User: How can an antibody grip a mostly helical surface where greasy side chains lie among charged and polar ones? My target is a DUF721 domain-containing protein from Bacteroidota.

Target: MRRSETQSLGSVIKEYLKESRMDGKLAEVEAINSWETIIGKTIARATTNIYIKNSVLYVHLRSSIVRNELFMMRHQIVDAMNNHVGRKVIREIVLR

Starting antibody Fv: VH: EVQLVQSGAEVKKPGESLKISCKGSGYDFTDYLIGWVRQMPGKGLEWMGIINPYNSETRYSPSFQGQVTISADKSITTAYLQWSSLKASDTAMYYCARQDLDSFIPFDHWGQGTLVTVSS VL: DIVMTQTPLSSPVTLGQPASISCRSSQSLQFLPDIHLLYWLQQRPGQPPRLLIYEASKRYSGVPDRFSGSGAGTDFTLKISRVEAEDVGVYYCMQYADLPITFGGGTKVEIK

This is the structural model for those sequences.
Amino acid sequence: MRRSETQSLGSVIKEYLKESRMDGKLAEVEAINSWETIIGKTIARATTNIYIKNSVLYVHLRSSIVRNELFMMRHQIVDAMNNHVGRKVIREIVLR
Amino acid sequence: EVQLVQSGAEVKKPGESLKISCKGSGYDFTDYLIGWVRQMPGKGLEWMGIINPYNSETRYSPSFQGQVTISADKSITTAYLQWSSLKASDTAMYYCARQDLDSFIPFDHWGQGTLVTVSS
Amino acid sequence: DIVMTQTPLSSPVTLGQPASISCRSSQSLQFLPDIHLLYWLQQRPGQPPRLLIYEASKRYSGVPDRFSGSGAGTDFTLKISRVEAEDVGVYYCMQYADLPITFGGGTKVEIK
């Protein structure tokens, strides 16, 4: 027992939950920041919005040819992004 | 050192089946699309379709949809073009070509071609 | 489908002189203000096609600087500043702005 003997079980649980939430958000930020590296400069320039919600990557694009290409690549995008971060951050990609 | 090596020339009769191959080496096969291009004797180039070897997702030109099957086996870094019943009009040179996705550089490397001759 | 029209059909050129090949598309090939999805291929006799120019004006790796591409929108040009014997062959423009990928009819460059 290396914690303070006066530290309650409830405060330990709250600290663990807070730490877990912050790690998750940092992983999502890292995943989004990897977009250009994974997909290349050209497609990154054609991306108008990108965000993660409920472990789903949402990518907004103006071009139908780019949406078609990204759809063909959707599984390797998910795998590459999770591998880049080192843990499963997203489970699927939605193209808009 | 990137290479796309295609299977050898074929002489066939109408109605026969055929499957030709394109083996990639010198790069990560699943990072690129593989496209197929037809060149009829003395004619220009025609895009037939593409495949993503990572997940076998395919797209066909409307002119070739239902006429051929494009497939890949990533475990042996090989893409295929296949006919169930050849016609004399299928006589042509067939090329495979690699496509880089991240900069839209289609067909940056080409196979040597496979001549298919269909005659009765 | 985007129709690609090349002119001329044949371009006989004196060795060491320039050659110019035109390609016109039925629709704009502009992807971004500075990127047009127009490509040039060279096919030497008995050989597979080879990528020369991508994004209308960028030379692919290993392509000599005597080859240059230009143009925007629907009108594009490939120029060879000084034709060499090894430049004999058929040149194709190609677009990837929309599927299906389509090619021009080709321009035969030959030494006269």

Model: It has to cover hydrophobic groups while finding partners for the polar groups it shields from water. All structures and outcomes here are computed predictions, not measurements. H: and L: mark the antibody's heavy and light chains, each numbered sequentially, and target residues have no prefix. Each design builds on the best so far, the parent.

User: What does L:F31Y do?

Model: L:F31, in CDR-L1, lies against T42, A46, S63 and V66. With tyrosine, predicted affinity falls sharply. No reliable pose emerges, but the site may lack room for the added hydroxyl.

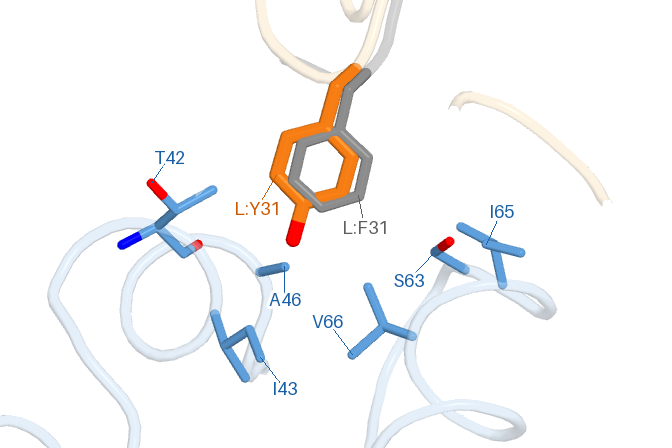
L:F31Y overlaid on the parent's pose near T42, A46, S63 and V66, with the old side chain gray, the new orange and target residues blue. Each close-up shows one of several predicted models, with close polar atoms joined by dashes; the discussion ignores those that don't recur across predictions.

User: And H:L101S + L:L99V?

Model: H:L101 in CDR-H3 touches M73, and L:L99 in CDR-L3 touches I65. Predicted binding is greatly reduced. The antibody cannot be placed with confidence; shortening both leucines may sacrifice hydrophobic contact.

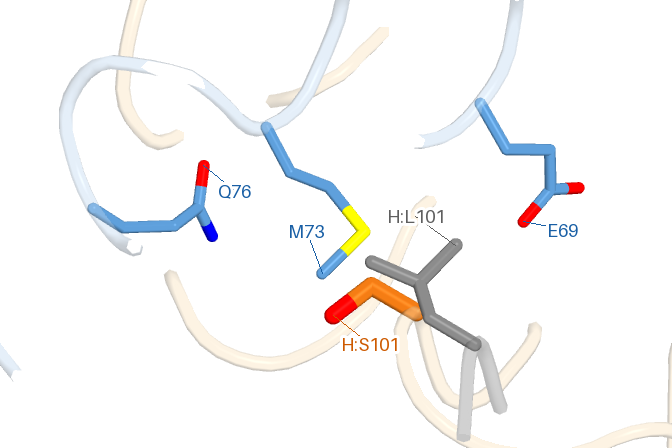
H:L101S overlaid on the parent's pose near E69, M73 and Q76.

User: What about H:E57D + H:S103R?

Model: H:E57 in CDR-H2 rests on M72 and forms a salt bridge with R74, while H:S103 in CDR-H3 grazes T42. The pair is predicted to be very damaging, leaving no dependable pose. Aspartate might fall short of R74, or arginine might crowd the interface.

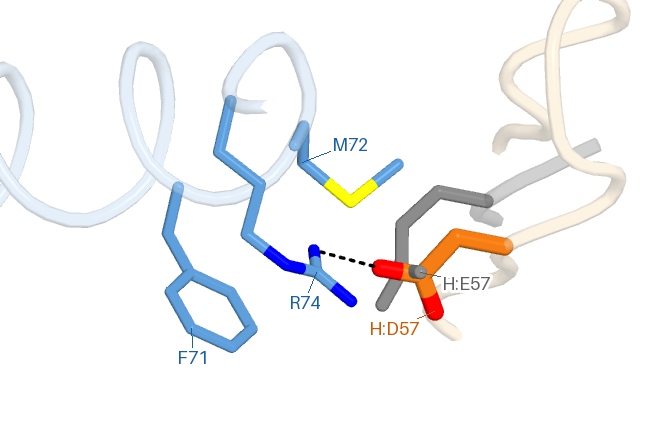
H:E57D beside F71, M72 and R74.

User: How does L:Y96F fare?

Model: L:Y96 in CDR-L3 leans against E69 and hydrogen-bonds to it. Predicted affinity falls steeply. The new geometry is uncertain, but phenylalanine lacks the hydroxyl that makes this bond, a plausible cause.

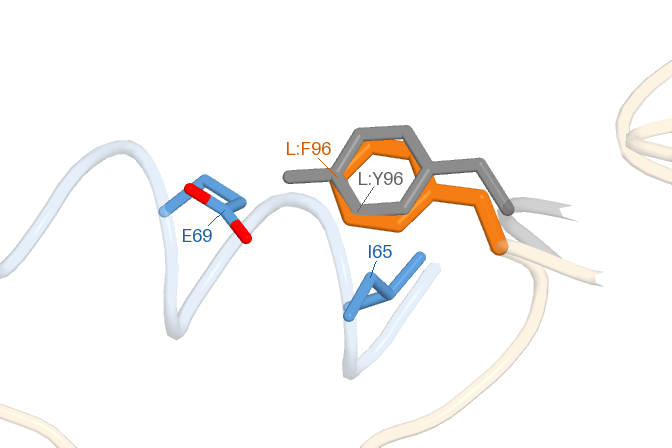
L:Y96F beside I65 and E69.

User: And H:N52M?

Model: H:N52 in CDR-H2 hydrogen-bonds to Q76 and the M72 backbone. Predicted binding is much reduced, with no trustworthy pose. Methionine presumably cannot replace the amide's bonds.

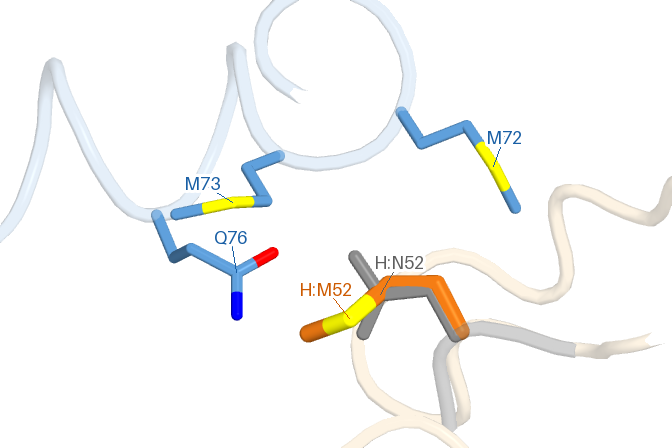
H:N52M overlaid on the parent's pose near M72, M73 and Q76.

User: What happens with L:F31L?

Model: This replaces the ring that contacts T42, A46, S63 and V66. Predicted binding is greatly improved, and this design becomes the parent. Leucine keeps only the V66 contact, so contacts alone do not explain the gain. A smaller, nonaromatic side chain may fit more easily than either phenylalanine or tyrosine.

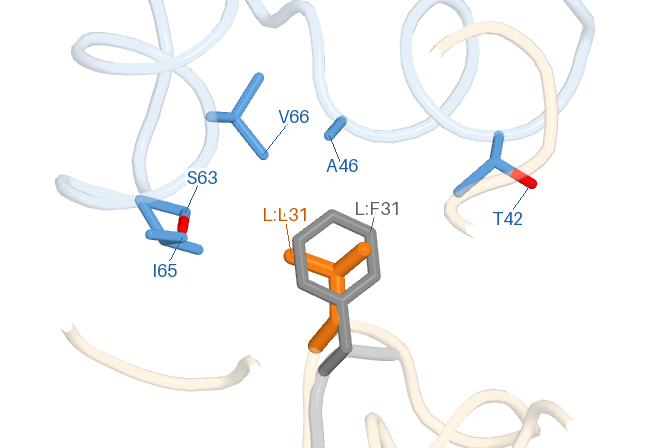
L:F31L among T42, A46, S63 and V66.

User: What about L:L99Y?

Model: L:L99 sits against I65. Predicted affinity falls. Tyrosine retains I65, reaches N68 and hydrogen-bonds to E69, but H:N55, H:E57 and H:R59 lose contacts with M72. The larger ring may shift how the heavy chain sits in this parent.

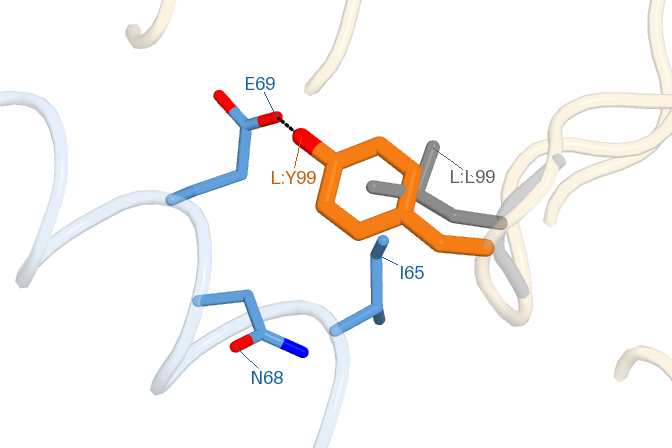
L:L99Y beside I65, N68 and E69.

User: And H:F104T?

Model: In this parent, H:F104 of CDR-H3 contacts I43 and E69. Threonine is predicted to be highly damaging. No convincing pose results; it is probably too small to cover that surface.

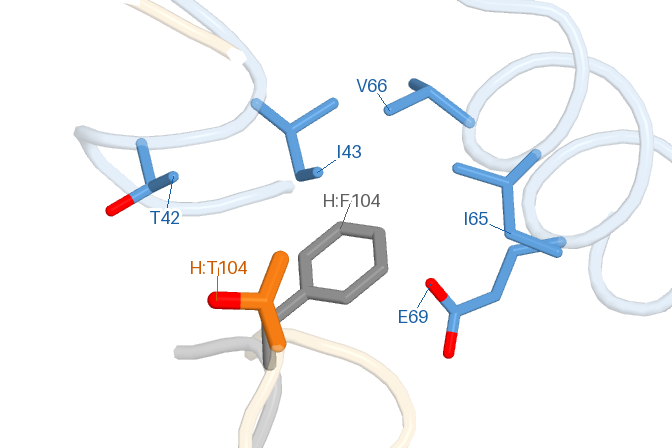
H:F104T near I43, I65, V66 and E69.

User: What about H:F104R instead?

Model: The same ring on I43 and E69 gives way to arginine, and predicted affinity falls sharply, again without a reliable pose. Together, these designs suggest a need for hydrophobic bulk, despite the negative charge nearby.

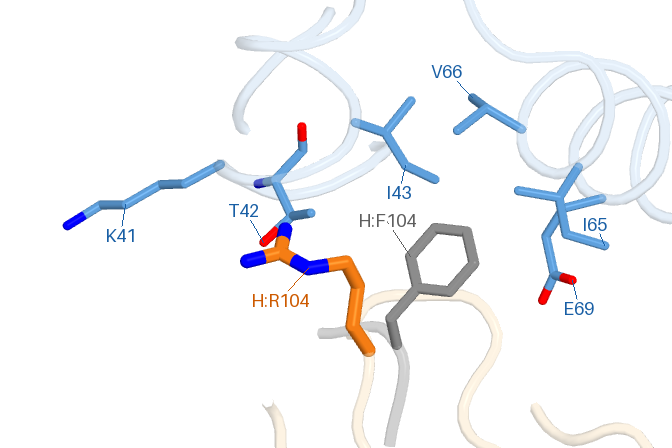
H:F104R overlaid on the parent's pose near I43, I65, V66 and E69.

User: How does H:N52L fare?

Model: The asparagine bonds to Q76 and the M72 backbone. With leucine, predicted binding is strongly reduced. It touches M72 and M73 without those bonds, and H:Q99 loses its hydrogen bond to E69. As with methionine, a greasy side chain seems a poor substitute for the amide.

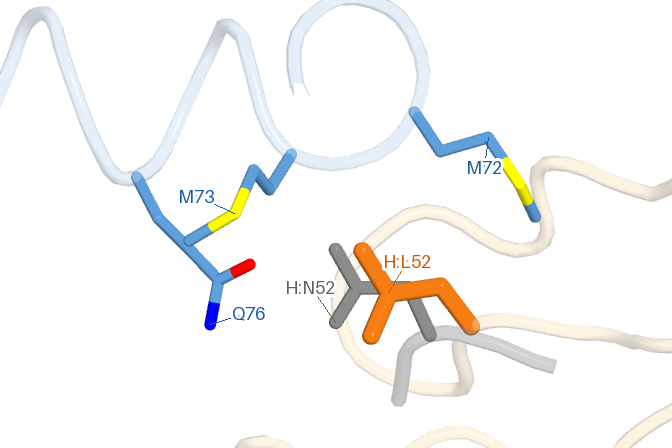
H:N52L beside M72, M73 and Q76.

User: And L:L32D + L:D98E?

Model: L:L32 in CDR-L1 lies along R45, and L:D98 in CDR-L3 only brushes I65. Predicted binding is reduced. L:D32 forms a salt bridge with R45 and L:E98 remains marginal, while H:L33 gains contact with M72 and L:I35 with R45. These contacts do not account for the decline.

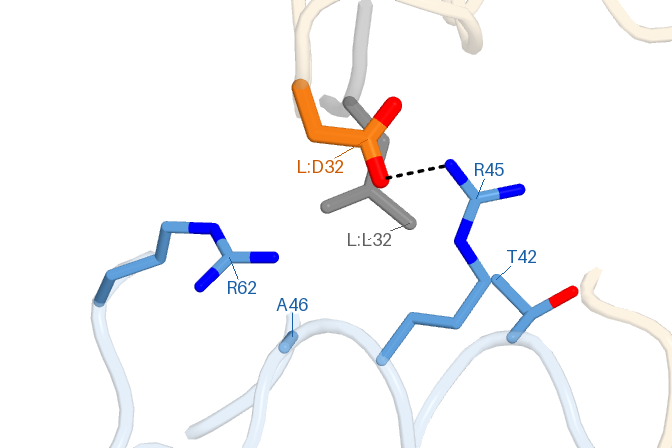
L:L32D near T42, R45, A46 and R62.

User: What does L:L37F + L:L99Y do?

Model: L:L37 in CDR-L1 scarcely reaches I65, which L:L99 contacts directly. The combination is predicted to be severely damaging, and its pose is unresolved. L:L99Y alone costs less in the same parent, so L:L37F probably adds harm, perhaps through crowding.

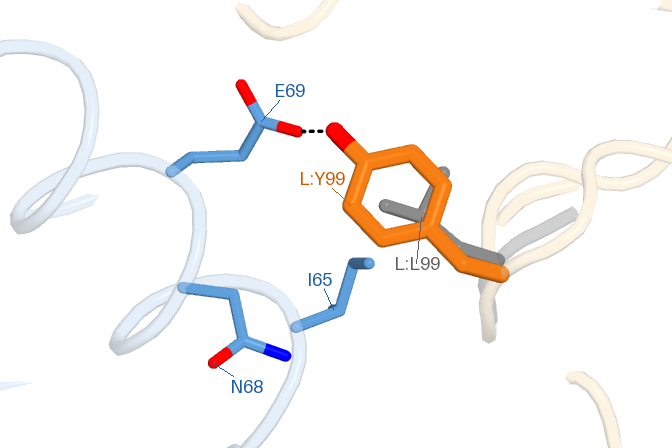
L:L99Y near I65, N68 and E69.

User: What about H:L101V + H:D102F?

Model: In CDR-H3, H:L101 touches E69 and M73, while H:D102 skims I38, I39 and G40. Predicted affinity rises sharply, making this the parent, with L:F31L retained. H:V101 keeps the leucine's partners, and H:F102 nestles among I38, I39, L70, M73 and I77. H:L33 gains M73, and H:R59 bonds to the N68 backbone and pairs with E69, although H:I50 loses M72 and H:N55 loses its bonds to M72 and H75. Covering a hydrophobic patch with a ring in place of a carboxylate is a likely benefit, but neither change is tested alone.

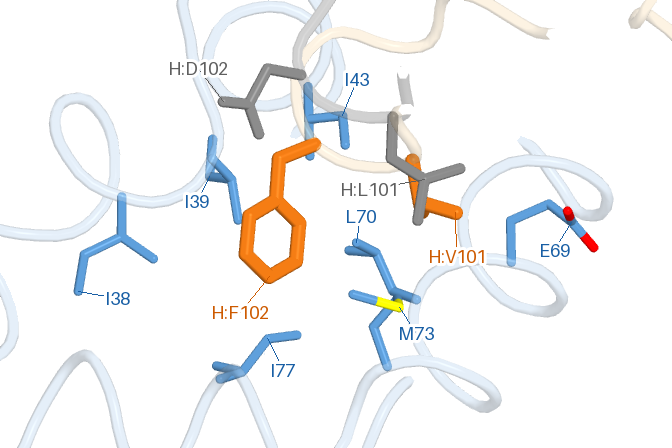
H:L101V + H:D102F among I38, I39, E69, L70, M73 and I77.

User: And L:A97N + L:L99Y?

Model: In CDR-L3, L:A97 grazes I65 and L:L99 rests against it. Predicted binding is essentially unchanged, so the parent stays. L:N97 remains peripheral, while tyrosine keeps I65 and both touches and hydrogen-bonds to E69. H:N55 regains H75, but H:F102 loses I38 and L70, and H:R59 its N68 backbone bond. Gains and losses may cancel.

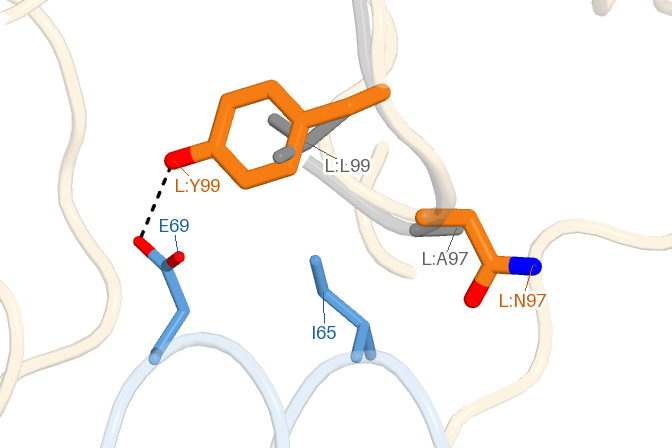
L:A97N + L:L99Y beside I65 and E69.

User: How does H:V101P + H:F102L fare?

Model: H:V101 meets E69 and M73, and H:F102 covers I38, I39, L70, M73 and I77. Predicted affinity falls. Proline keeps only M73 and leucine only I39. Among other shifts, H:I50 regains M72 but H:R59 loses its salt bridge. Poorer coverage of the patch could be responsible, as could proline's constraint on the loop.

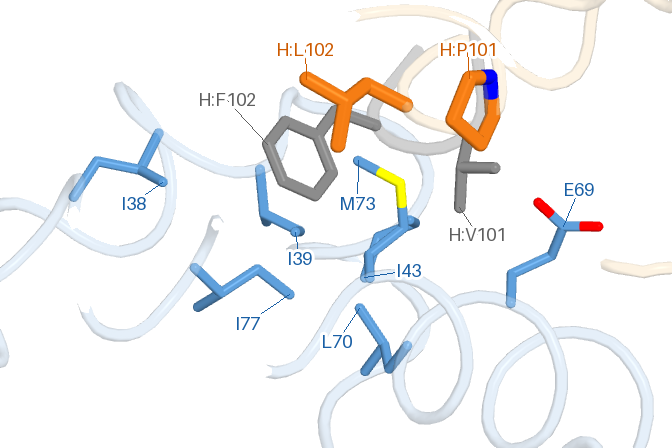
H:V101P + H:F102L among I38, I39, E69, L70, M73 and I77.

User: What happens with L:E55L + L:Y96H?

Model: L:E55 in CDR-L2 hydrogen-bonds to T42, as L:Y96 does to E69. The pair is predicted to be tolerated, with no clear gain, and is not carried forward. Both bonds disappear: leucine hardly reaches T42, and histidine lies against I65 and E69. H:R59 gains a bond to N68, while H:F102 loses I38 and L:I35 loses T42. The tyrosine's bond thus seems dispensable here; polar histidine may suit E69 better than phenylalanine, though the parents differ.

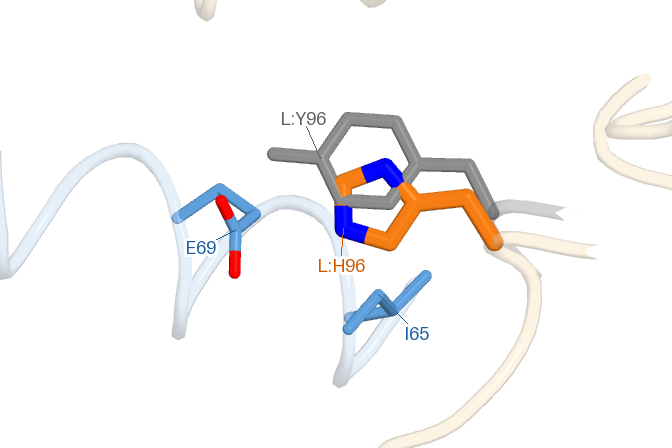
L:Y96H beside I65 and E69.

User: And H:V101L + L:L31F?

Model: H:V101 touches E69 and M73, and L:L31 touches V66. With both starting residues restored, predicted binding is greatly reduced. H:L101 keeps the same partners and L:F31 recovers T42, A46 and S63, yet amid other rearrangements H:R59 loses its salt bridge and H:F104 loses I65. This fits the earlier preference for L:L31, although the heavy-chain change may contribute.

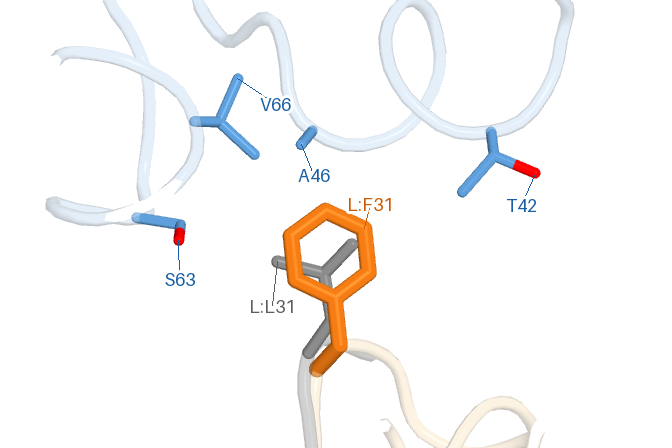
L:L31F among T42, A46, S63 and V66.

User: Which design is best overall?

Model: The one carrying L:F31L + H:L101V + H:D102F. Its predicted binding is greatly improved over the start, and its interface is modelled with confidence.

Final design: VH: EVQLVQSGAEVKKPGESLKISCKGSGYDFTDYLIGWVRQMPGKGLEWMGIINPYNSETRYSPSFQGQVTISADKSITTAYLQWSSLKASDTAMYYCARQDVFSFIPFDHWGQGTLVTVSS VL: DIVMTQTPLSSPVTLGQPASISCRSSQSLQLLPDIHLLYWLQQRPGQPPRLLIYEASKRYSGVPDRFSGSGAGTDFTLKISRVEAEDVGVYYCMQYADLPITFGGGTKVEIK

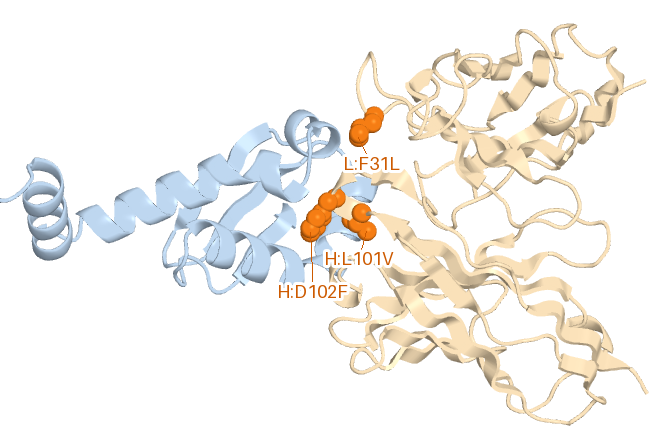
The whole complex, with the target pale blue, the antibody pale orange and the side chains of L:F31L + H:L101V + H:D102F as orange spheres.

User: What does this target want from a binder?

Model: The predictions favor a hydrophobic CDR-H3: aromatic H:F102 over I38, I39, L70, M73 and I77, aromatic H:F104 against I43, I65, V66 and E69, and compact H:V101 alongside. In the light chain, they favor aliphatic L:L31 on V66, with L:L99 covering I65.

Polar partners surround this core. The H:N52 amide bonds to Q76 and the M72 backbone, H:Y54 bonds to D79, and H:R59, H:Q99 and L:Y96 engage E69. Acidic H:E57 and L:D34 pair with R74 and R45, respectively.

The predictions argue against rings in place of L:L31, greasy replacements for H:N52, and small polar or charged ones for H:F104. They also caution against chasing contacts for their own sake, since an added hydrogen bond or salt bridge can accompany lower predicted affinity.